User: A phenylalanine sits in a loop near the end of my target, a 4,5-dioxygenase from a Rhodospirillaceae bacterium. How does a helical minibinder meet it?

Target: MESIEKIKGWHAHVYFDEGECETREKAKALMVLAEDNLANAEVGDWRDSGSGPHPGPNFLVEFHWDAYSEIVPWLSLNRDGLSVLVHPMTGDAPSDHSTYAMWMGDKLDVHLDRFSGRHDKKFGL

Starting binder: SFAEMVSKETREKAKKVVLEVDELAKEKGLSDEEELKILLERTSKVFEEAGVKLPRSMRPNEDVDQEQLATFEDDLKAVLHYEENQ

Predicted structure:
């Protein structure tokens, strides 16, 4: 068995529920808190609904491998019950979102089929 | 949302780009991934020239990965089919 060594960076996705709800307010508060406290992360990309592989609303925390020990524990302590997906960026997106993924709280069903490469050629035009 | 910020005129320009890239992909035998990358580059230029702030999924000139392409596909489809207040 050989070691997998090429990790440039990491994503953490913080999920909340669709619409105006308590988890959405918690996610807003957490995003502000993260922006204010995580100098070594890029925080944002707020989504009000699922997109790409993500099954629901979420925002992104993007960070380099050397910030992992700052950011991942911070999210664990401050997520306020929200589900968080933490995954590496290895170049193998299906594995990054499944085999290599770590979850805080409830695990959600990531749409891995979105990585199969098939798309609507004309976008319904 | 991003779709709401895009004018009808800009949306029609983006639709033309989709059709042009479809023809290019057929002519050159491009893979789905190659086609999506070209489409991302060309549509993002249309939106930038219209003065619209790009979502992260549409930011070109980086090492675009499979997650970004999947999100881009959804974002583009949403803006092309935005029908409210056409």

Model: All structures here, and all verdicts on whether binding rises, falls or holds, are computed rather than measured. That residue is the target's F123, and side chains from all three binder helices gather around it. The binder's third helix also reaches the target's R114 and a cluster of histidines. Each trial mutates the parent, meaning the best binder so far.

User: Does E67->L with E73->S weaken or strengthen the association?

Model: It weakens it greatly, by prediction. Both sit in helix 3. Binder E67 hydrogen-bonds to the target's H13, H54 and H97, whereas leucine only rests against P53 and F115. Serine at 73 reaches the target's D120 backbone but gives up a salt bridge to R114 and packing on H119 and F123. Either loss could be responsible.

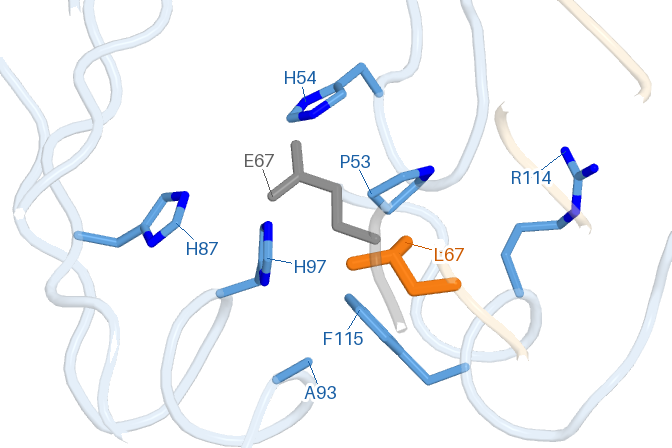
E67->L near target H54, H97 and F115, with the old side chain gray, the new one orange and target residues blue. In every panel, a dashed line is a polar contact in that particular model; the discussion ignores those that don't recur across predictions.

User: Assuming a variant with D32->V and E35->T were built, would it beat the parent?

Model: Probably not; they are predicted to be even, so the parent stays. Both helix 2 acids lose their salt bridges to target K121. Valine lies against the target's G117 and H119, and threonine finds no lasting partner. Those charge pairs appear dispensable.

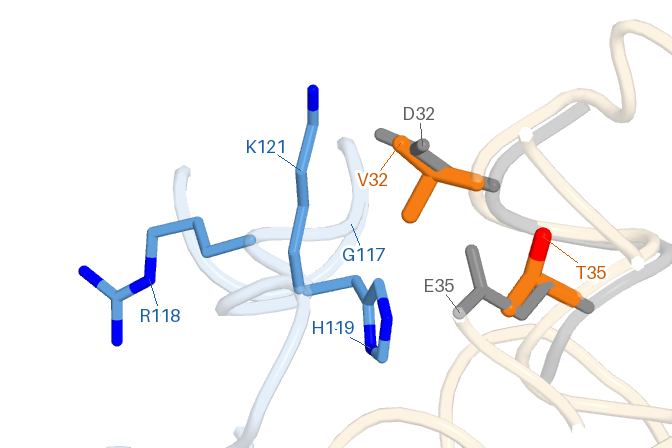
D32->V and E35->T beside target G117, H119 and K121.

User: Is a variant with L19->M and D74->L expected to bind less well than the parent?

Model: Yes, far weaker binding is predicted. In the parent, L19 in helix 1 touches target L125, while D74 in helix 3 bonds to the target's G52 backbone and pairs with R114. Leucine can do neither polar job, a plausible cause, but the variant has no reliable modelled placement to check this against.

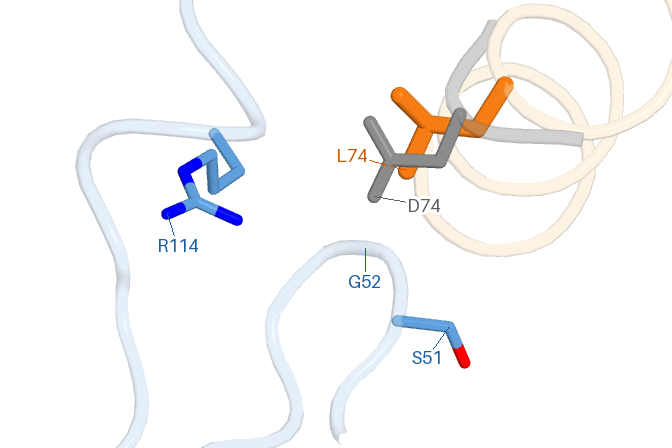
D74->L with target S51, G52 and R114.

User: Up, down or flat: binding after T71->I and E73->Y?

Model: Up, in the prediction, and this becomes the parent. In helix 3, T71 only grazes the target, while isoleucine settles against its S51. Tyrosine at 73 gives up the salt bridge to target R114, keeps H119 and F123, and adds packing and a backbone hydrogen bond at D120. Broader surface contact may outweigh the lost charge pair, though the two mutations cannot be credited separately.

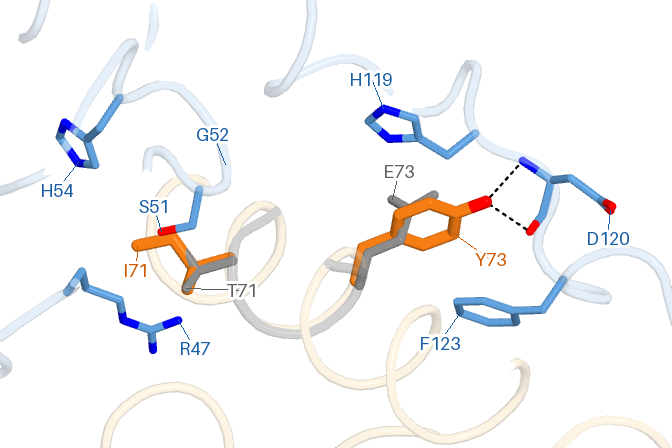
T71->I and E73->Y among target S51, H119, D120 and F123.

User: Would L36->F with S57->Y leave the binder binding any differently?

Model: Yes, more weakly, as modelled. L36 in helix 2 leans on target K121, and phenylalanine holds no consistent contact. In the binder's loop, S57 skims target R47, whereas tyrosine lies on D45. Binder E67 also loses its hydrogen bond to H97, and Y73 its bond to D120, so the added bulk may unsettle the fit.

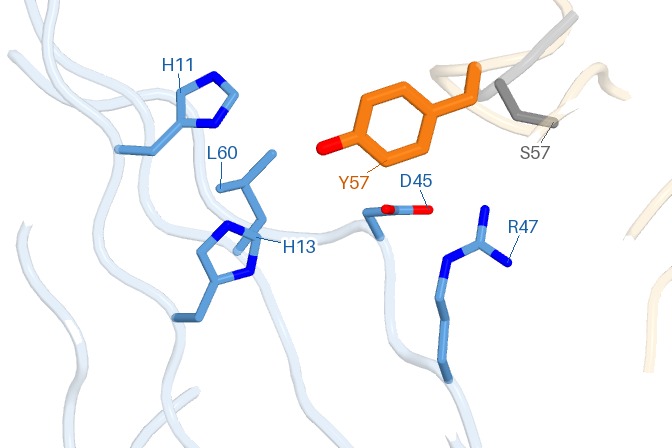
S57->Y near target D45, R47 and L60.

User: Does E67->V alone strengthen or weaken the association?

Model: It weakens it sharply, the prediction says. The parent's glutamate hydrogen-bonds to target H11, H13, H54 and H97, while valine just touches P53 and F115. As a lone mutation, this points to the histidine cluster favoring a carboxylate over a hydrocarbon.

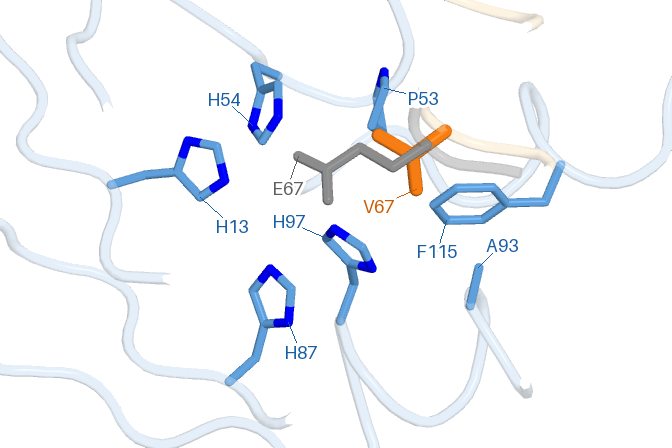
E67->V facing target H13, P53, H54, H97 and F115.

User: If V18->E and E67->F were built together, would they outdo the parent?

Model: Probably not; the variant is expected to fall far short. No dependable binding pose emerges, so its contacts are unknown. Removing the carboxylate at 67 could suffice, and a charge replacing V18 of helix 1, which nestles against target K122, F123 and L125, may add to the cost.

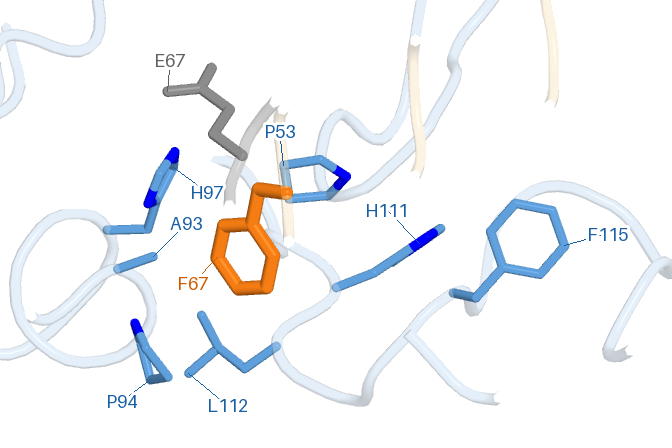
E67->F with target P53, H97 and F115.

User: Should one expect A70->V to bind less well?

Model: No; better binding is expected, and it is the new parent. Alanine in helix 3 touches target R114, whereas valine reaches G52. Nearby, binder Q66 gains packing on target F115, and E67 shifts from F115 to P53. The slightly larger branched side chain probably fills spare room.

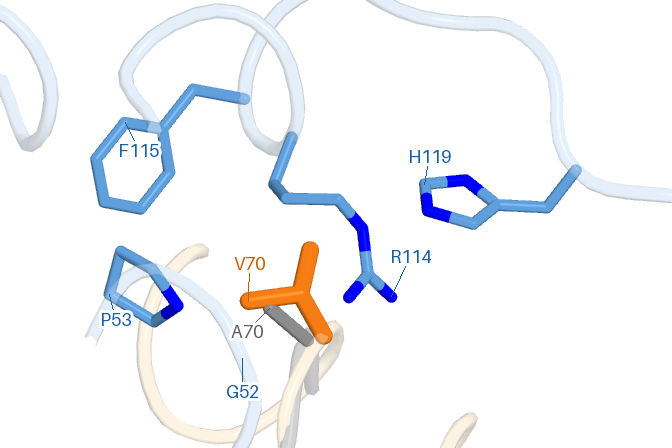
A70->V between target G52, R114 and F115.

User: After V70->F, is binding up, down or flat?

Model: Down, as computed, so valine stays. The ring trades target G52 for R114, F115 and H119. Despite touching more, it may be too big for a space that suits valine better than alanine or phenylalanine.

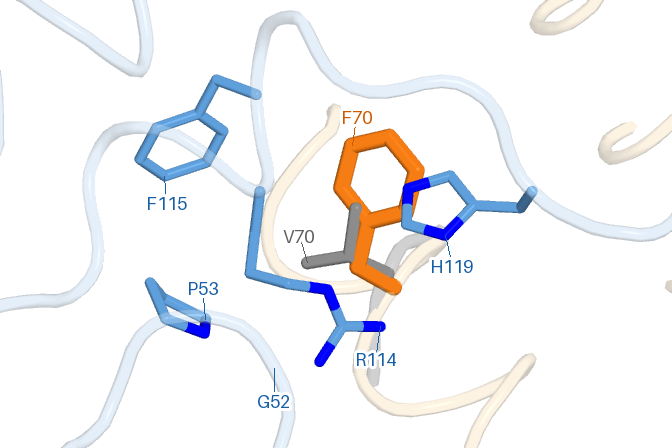
V70->F with target G52, R114, F115 and H119.

User: Would D22->E with E67->D change binding at all?

Model: Essentially no change is predicted, and the parent stays. In helix 1, D22 rests on target K122, which glutamate only brushes. The shorter aspartate at 67 loses the histidine hydrogen bonds and touches target M89. These contacts don't explain the tie. Perhaps a negative charge near the cluster matters more than the exact bonds, or gains elsewhere, such as binder E35 pairing with K122, compensate.

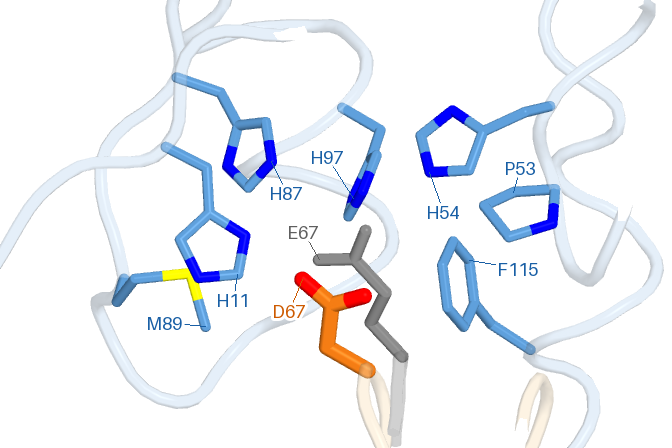
E67->D near target H11, H54, M89 and H97.

User: Do L36->P and R56->I weaken the association or strengthen it?

Model: They are predicted to weaken it. R56, in the binder's loop, lies across target D45 and L60 and forms a salt bridge with target E62; isoleucine keeps only D45. Proline at 36 loses target K121 and, lacking a backbone NH, may distort helix 2. Either could account for the drop.

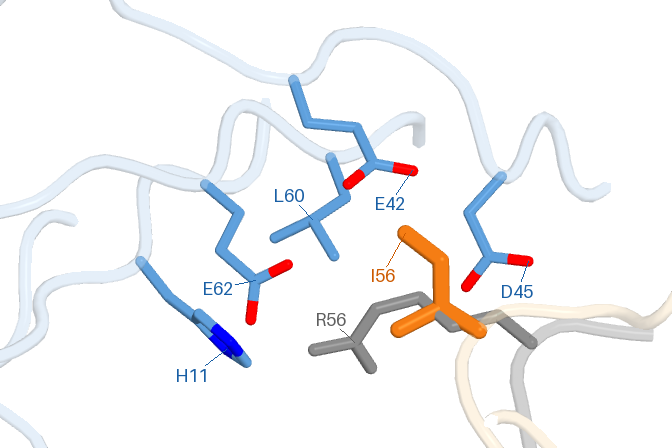
R56->I beside target D45, L60 and E62.

User: Supposing D63->E were made, would it surpass the parent?

Model: Probably not; the two come out even in prediction, and the mutation is not kept. This binder loop position has no stable target contact as aspartate and scarcely reaches target K8 as glutamate, so little changes.

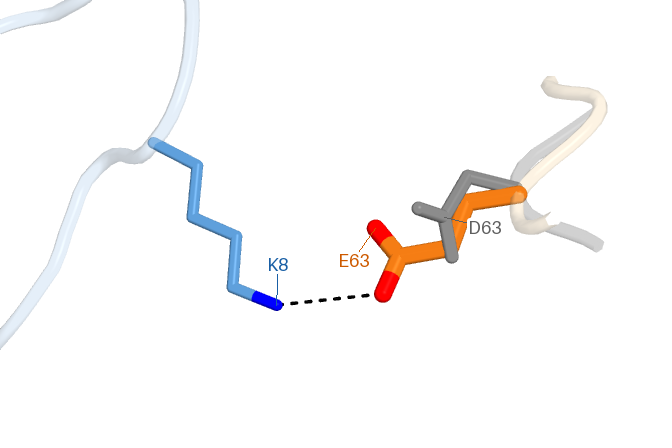
D63->E with target K8.

User: Would one expect poorer binding with E62->K and L76->M?

Model: No; better binding is predicted, and both carry forward. The binder's own residue 62, in the loop, makes no lasting target contact either way. In helix 3, methionine sits on target F123 as leucine does. Elsewhere, binder F72 joins in on F123, L39 gains K121 and D65 gains M89, while Y73 lets go of D120. Flexible methionine may let the neighbors settle, but the mutated residues' own contacts leave the gain unexplained.

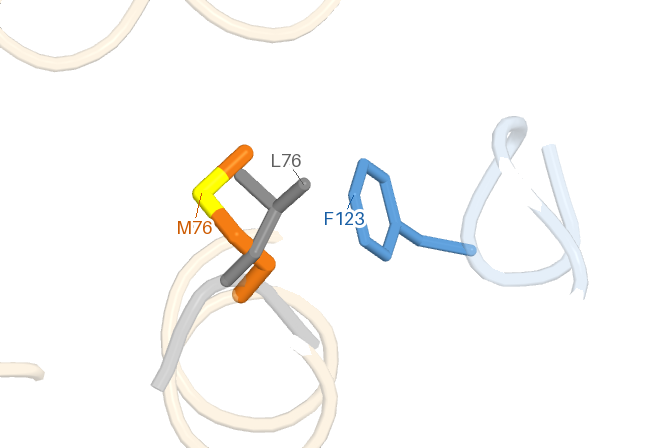
L76->M against target F123.

User: Up, down or flat for Y73->I plus D75->N?

Model: Down, by prediction. Isoleucine still touches target H119 and F123, as tyrosine does. Neutral asparagine, however, loses the salt bridge that D75 makes from helix 3 to target R47. That is the likelier cause, though the smaller side chain at 73 may contribute.

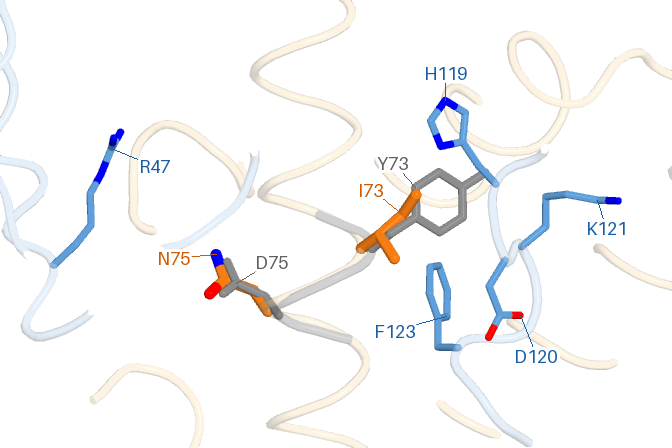
Y73->I and D75->N with target R47, H119 and F123.

User: Would D75->W on its own make the binder bind differently?

Model: Yes, much more weakly, as modelled. Tryptophan forfeits the salt bridge to target R47 and merely skims D45, W46, R47 and S51. Binder F72 and L80 also slip off target F123 and L125. Both substitutions at 75 suggest that the acid matters, and bulk probably adds a penalty.

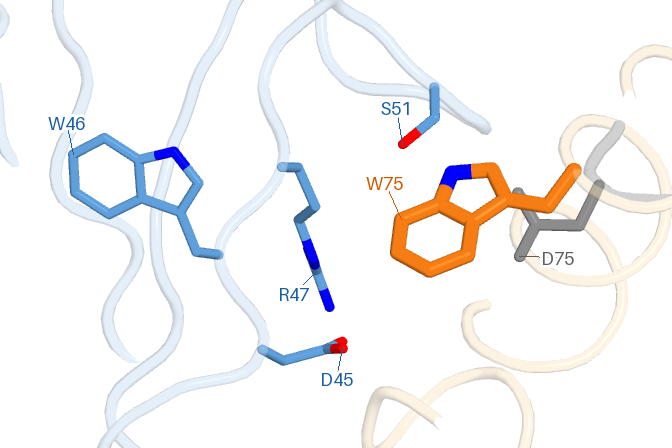
D75->W near target D45, W46, R47 and S51.

User: Is the association strengthened or weakened by D32->E with S57->N?

Model: Weakened, according to the prediction. Glutamate keeps aspartate's pairing with target K121 and adds a hydrogen bond to H119, and asparagine bonds to target R47, which serine hardly reaches. The cost may lie elsewhere: binder R59 loses its salt bridge to target E42, L39 leaves K121 and L80 leaves L125.

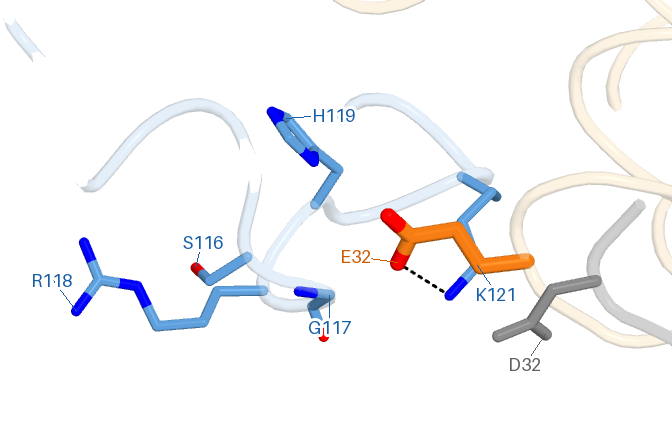
D32->E near target H119 and K121, with the old binder laid onto the new pose.

User: Assuming V18->Y with L39->D were built, would it beat the parent?

Model: Probably not; it is predicted to fall far short. Tyrosine keeps target F123 and bonds to the K121 backbone, but loses valine's contacts with K122 and L125. L39 in helix 2 packs against target K121 and F123, and aspartate holds neither. Putting a charge into the nonpolar cradle around F123 is probably costly, though tyrosine's bulk may share the blame.

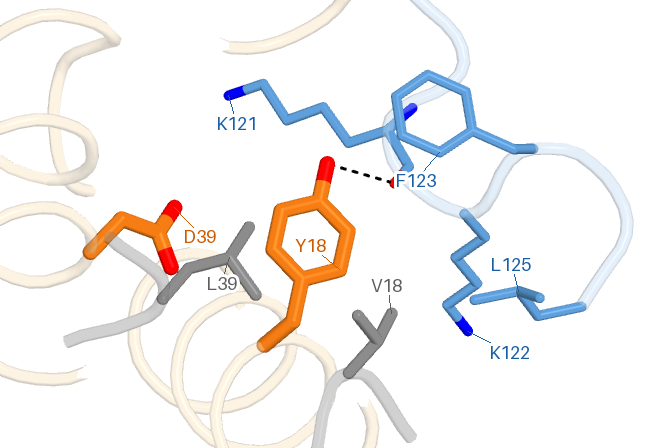
V18->Y and L39->D around target K121, K122, F123 and L125.

User: Which design comes out best overall?

Model: The one carrying E62->K, A70->V, T71->I, E73->Y and L76->M. It is predicted to bind far better than the start, with a confidently modelled interface.

Final binder: SFAEMVSKETREKAKKVVLEVDELAKEKGLSDEEELKILLERTSKVFEEAGVKLPRSMRPNKDVDQEQLVIFYDDMKAVLHYEENQ

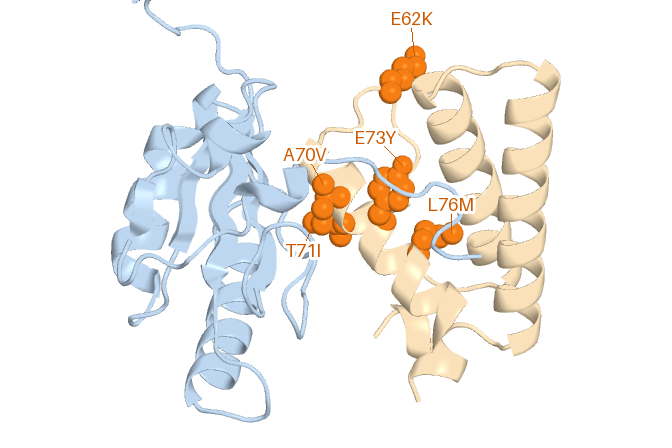
The final complex, with the target pale blue, the binder pale orange and side chains that differ from the start as orange spheres.

User: So what does this target want from a binder?

Model: The predictions favor acidic anchors on helix 3 alongside a nonpolar cradle. Binder position 67 wants a carboxylate facing target H11, H13, H54 and H97, with glutamate making the bonds and aspartate apparently tolerated. D75 should pair with target R47, and, on less direct evidence, D74 with R114 and R56 with target E62.

Target F123 is best wrapped by binder V18, L39, F72, Y73, M76 and L80. Position 70 favors valine's modest size, and isoleucine at 71 suits target S51, though I71, Y73 and M76 each arrive with a partner mutation. The acids at binder 32, 35 and 63 look less important.

The predictions argue against hydrophobic replacements for the anchoring acids, charges in the cradle, large rings at 70 or 75, and adding contacts that displace existing ones.